Side-chain edits to a minibinder for a bacterial Immunity protein 35 domain

The starting design is a 76-residue minibinder that lays its first two helices across the strands and neighboring loops of a bacterial Immunity protein 35 domain-containing protein. All structures and binding outcomes here are computed predictions, with nothing measured in a lab.

Target sequence: MIQTWYEVWVDESTTIPYVLFICPDPSFSGGILVIDPKQDNKVIQRLGDYDKAVFWLTEDEYTRVDGRMAVD

Starting binder: HNQLAQLLRILQLLGDRGVPDETLTLVATFLLDVMGVSPATGRRITPMMLPIAREYARRHPRHRRHRKRRRKRRKQ

On the binder's first helix, I10 and L14 meet a hydrophobic patch formed by target Y6, V8, V10, V19 and M69. On either side, binder R9 and R17 form salt bridges with target D66 and E12. The second helix brings V27, F30 and L31 against target F21. Each mutant edits the best binder so far, called the baseline, and is compared with it.

1. What does R17F+T46I do? Predicted binding stays about the same. Phenylalanine gives up the salt bridge to target E12, but still lies against target V10 and E12 and also reaches V65, so nonpolar contact may make up for the lost charge pair. Binder position 46, in the third helix, has no lasting target contact either way.

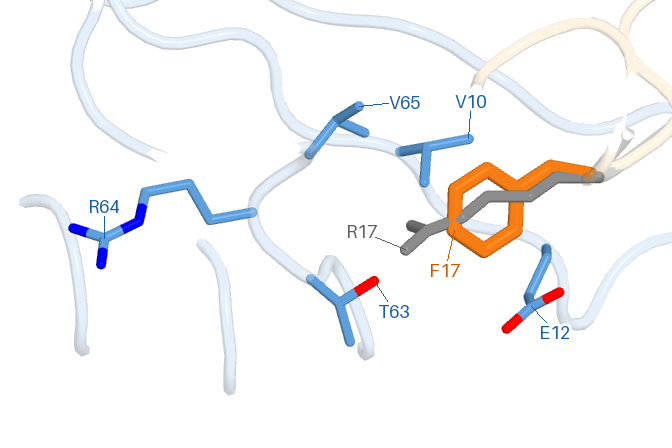
R17F near target V10, E12, T63, R64 and V65, with the old side chain gray, the new one orange and target residues blue. Only one of the repeated predictions is pictured each time, with dashes for its possible hydrogen bonds; the text counts only contacts that most of the models share.

2. Does H1Q matter? It leaves modelled binding essentially unchanged. Histidine at the binder's tip has no regular partner on the target, and glutamine only grazes target D72.

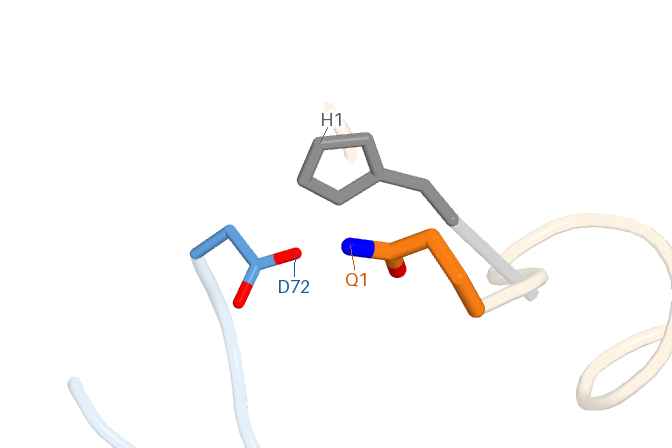
H1Q beside target D72.

3. How does L14Y fare? It is predicted to diminish binding sharply. The leucine nestles among target V8, V10 and V19, and with tyrosine the binder can no longer be placed reliably. A large ring with a polar hydroxyl probably fits poorly among these valines.

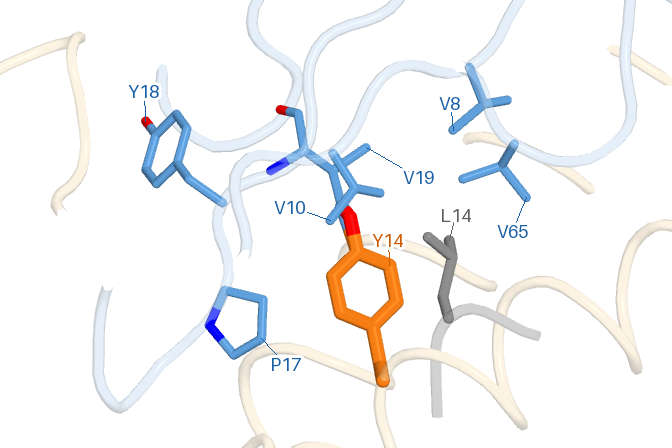
L14Y with target V8, V10, P17, Y18, V19 and V65.

4. What about Q3R+F30Y? Predicted binding holds level. In the first helix, arginine turns a glancing contact with the target's tail into a salt bridge with its D72. In the second, tyrosine keeps phenylalanine's neighbors, target I2, F21, I35 and N41, suggesting that this site has room for a hydroxyl.

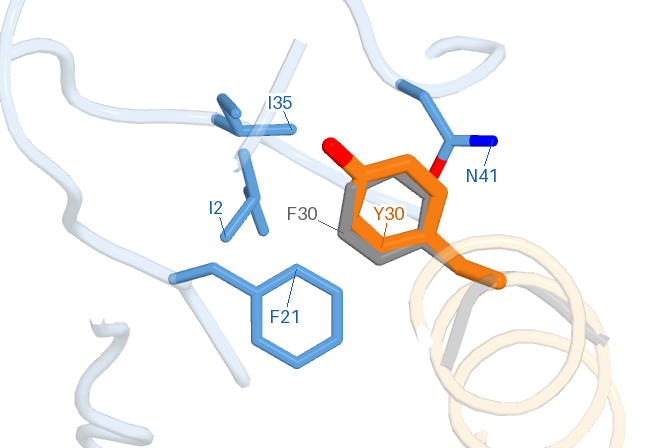
F30Y among target I2, F21, I35 and N41.

5. What happens with I10V? Little changes in expected binding. One carbon smaller, valine keeps target V8 and M69 but loses Y6, which now forms a hydrogen bond with binder Q6. Either branched hydrophobic side chain seems adequate here.

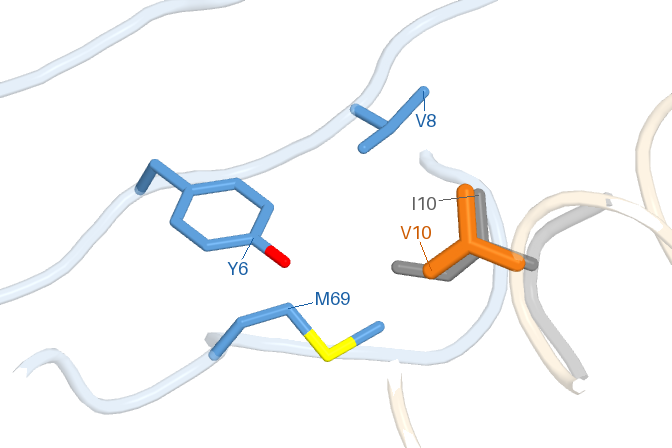
I10V with target Y6, V8 and M69.

6. How does R17F do alone? It is predicted to bind about as well as the baseline. The ring rests on target V10 and E12 as arginine does, so the salt bridge appears dispensable when that packing remains.

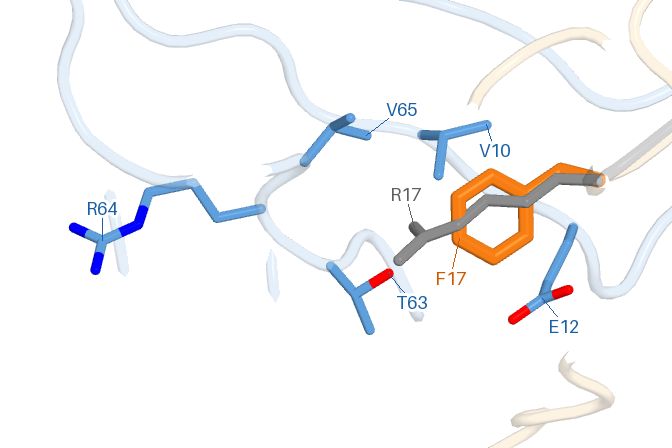
R17F alongside target V10, E12, T63, R64 and V65.

7. Does H66N make a difference? Computed binding hardly moves. This residue in the binder's tail loses its hydrogen bond to target E12 and finds no replacement. Exposed hydrogen bonds compete with water, which may be why this one counts for little.

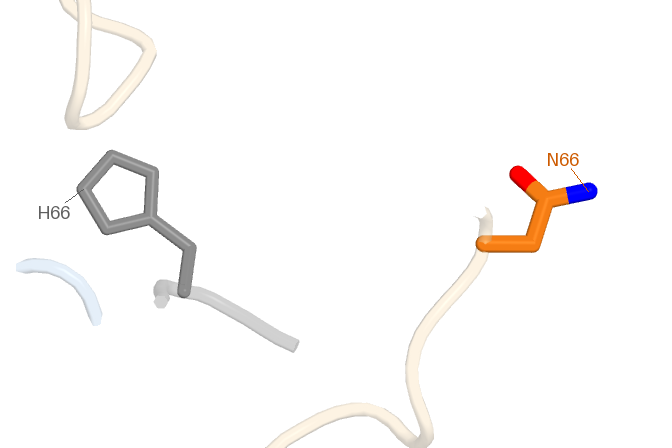
H66N, with the old binder laid onto the new pose and no target residue near enough to draw.

8. What comes of L13Q+D16A? The pair is predicted to boost binding and becomes the baseline. Leucine touches target V65 and D66, whereas glutamine keeps only V65. Binder position 16, also in the first helix, makes no sustained contact before or after. A polar residue may suit this edge of the interface, while alanine favors a helix and removes a negative charge from a binder facing an acidic target. Either edit could be responsible.

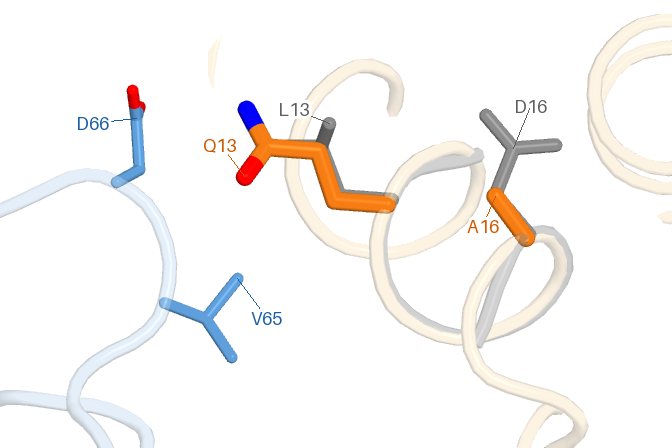
L13Q+D16A with target V65 and D66.

9. Where does V34L+R74N lead? Predicted binding is much the same, although the pose shifts. Leucine in the second helix keeps target V71 and trades I2 for Y6. In the binder's tail, asparagine loses arginine's hydrogen bond to the backbone of target E59 and just brushes target W56. Binder I10 meanwhile slides from target Y6 and M69 to V65 and D66.

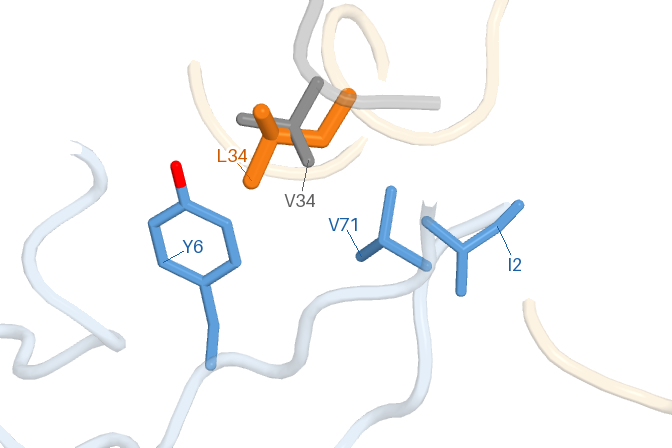
V34L near target I2, Y6 and V71.

10. What is the effect of V19D+L31Y? This mutant is predicted to diminish binding greatly, and no dependable pose emerges. In the baseline, V19 in the binder's loop meets the target's own V19, and binder L31 sits by the target's aromatic Y6 and F21. Burying a charge or crowding those rings could each be costly, and the paired edits cannot tell them apart.

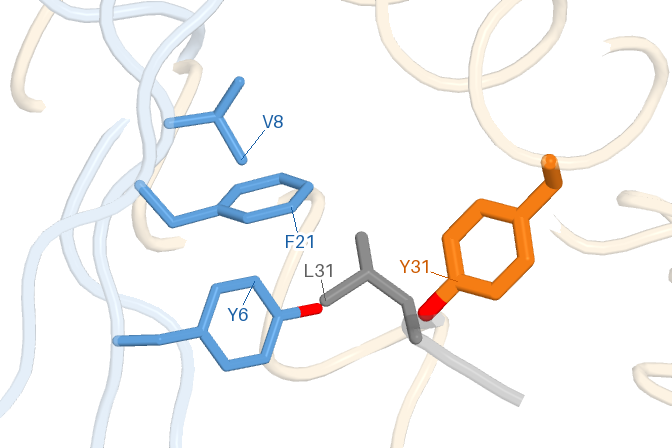
L31Y laid onto the earlier design's pose, with target Y6, V8 and F21.

11. How about Q13D+R62E? No real change in binding is predicted. Aspartate stays against target V65, and binder position 62 in the tail has no persistent contact in either form. The added negative charge is tolerated, which argues against overall charge as a simple guide.

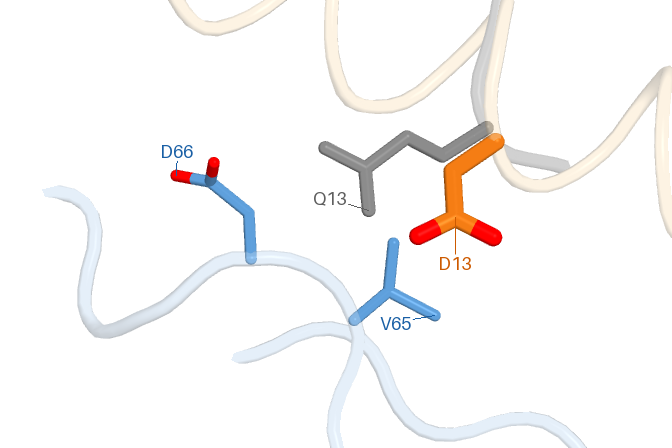
Q13D beside target V65 and D66.

12. What follows from Q13Y+R74K? Together they are predicted to diminish binding. Tyrosine still meets target V65, but lysine drops the hydrogen bond to the backbone of target E59. Binder L14 also loses target V8, and binder R17 loses target V10 and T63. Since mutant 9 sheds the same E59 bond without penalty, a bulky ring disturbing the first helix is a plausible cause, though it is not tested alone.

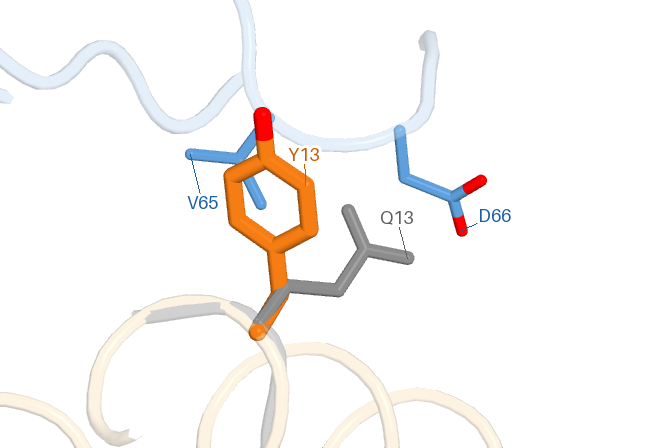
Q13Y next to target V65 and D66.

13. How does Q13N+G15A turn out? A boost in binding is predicted, and both edits join the baseline. The shorter asparagine only skims target V65 and D66, and binder position 15 stays off the target. Elsewhere, binder R17 gains target V65, binder R62 forms a salt bridge with target E12, and binder K75 reaches target Y62. Replacing flexible glycine may steady the first helix, but neither edit can take sole credit.

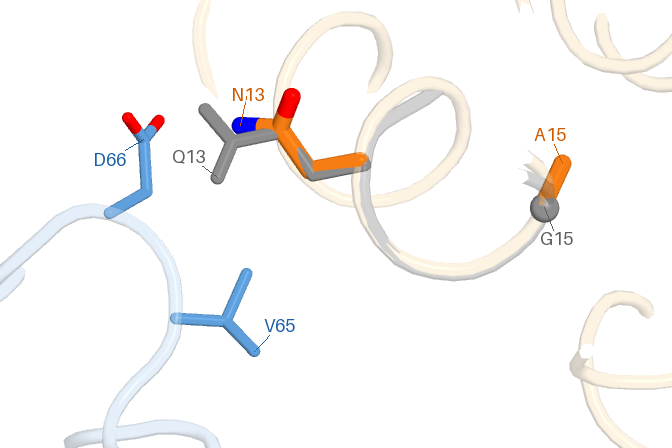
Q13N+G15A with target V65 and D66.

14. What does L14H bring? It is predicted to diminish binding severely, leaving no trustworthy pose. Leucine in this baseline lies among target V8, V19 and V65. Histidine is smaller than tyrosine yet fares similarly, suggesting that rigid rings with polar atoms are a poor match for this site.

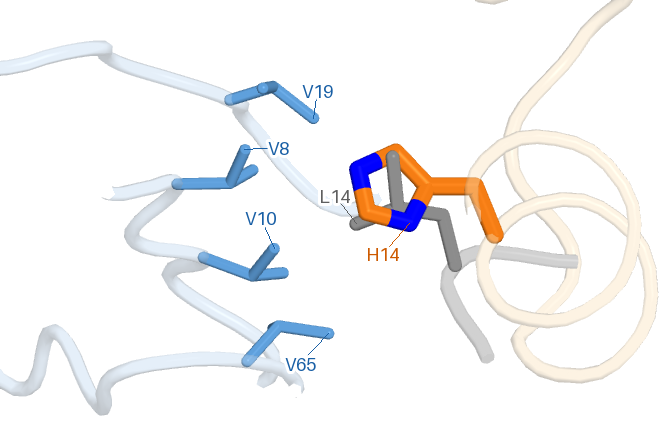
L14H among target V8, V10, V19 and V65.

15. Does K68R change anything? Modelled binding is on a par with the baseline. The edit preserves a positive charge in the binder's tail, and neither side chain holds on to the target.

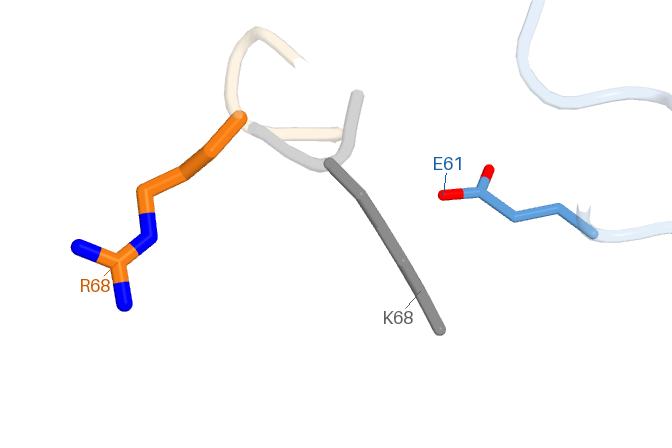
K68R with target E61.

16. What results from P47A? This edit is predicted to boost binding and is carried forward. Neither residue has a stable target contact from its place in the third helix, so the effect is presumably indirect, perhaps through relief of a proline's strain on the helix. Binder Q3 gains a hydrogen bond to the backbone of target A70, and binder Q6 bonds to target D66 and the backbone of target R68. In exchange, binder I10 loses target Y6 and M69, and binder L14 loses target V65.

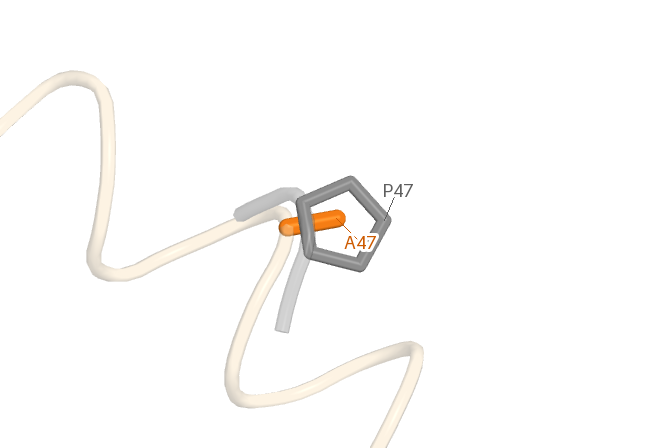
P47A, with no target residue close enough to show.

17. And what of R9Y+L14Y? The combination is predicted to diminish binding steeply, and its placement is uncertain. It removes both the arginine that pairs with target D66 and the leucine seated among target V8, V10 and V19. Mutant 3 suggests that L14Y could explain the loss alone, leaving the effect of R9Y unknown.

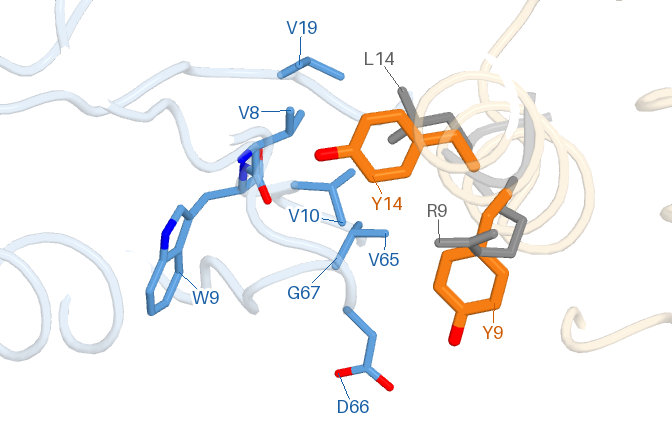
R9Y+L14Y with target V8, W9, V10, V19, V65, D66 and G67.

The best design overall is mutant 16, which differs from the start by L13N+G15A+D16A+P47A. It is predicted to bind far better than the starting design, and its interface is modelled with confidence.

Final binder: HNQLAQLLRILQNLAARGVPDETLTLVATFLLDVMGVSPATGRRITAMMLPIAREYARRHPRHRRHRKRRRKRRKQ

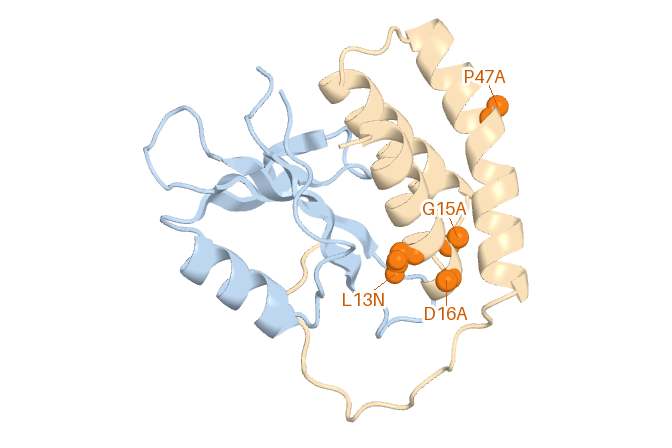
The final complex, with the target pale blue, the binder pale orange and side chains that differ from the start as orange spheres.

What does this target want from a binder? The predictions favor a hydrophobic face over its strands, carried by binder I10, L14, V19, V27, F30, L31 and V34. The clearest preference is for leucine at binder position 14, where tyrosine and histidine are best avoided, as is the combination V19D+L31Y. There is more latitude nearby: valine serves at position 10 and, within paired edits, so do tyrosine at 30 and leucine at 34.

Around that face, the favored design uses polar side chains. Binder Q3 and Q6 supply hydrogen bonds, and R9 and R17 pair with target D66 and E12, although phenylalanine also works at 17. Binder position 13 appears to suit a modest polar residue better than a bulky ring, and edits confined to the tail bring no predicted gain. Finally, the predictions favor alanine at helical positions 15, 16 and 47, away from the contact surface. Every improving mutant adds one, though only P47A shows that benefit in isolation.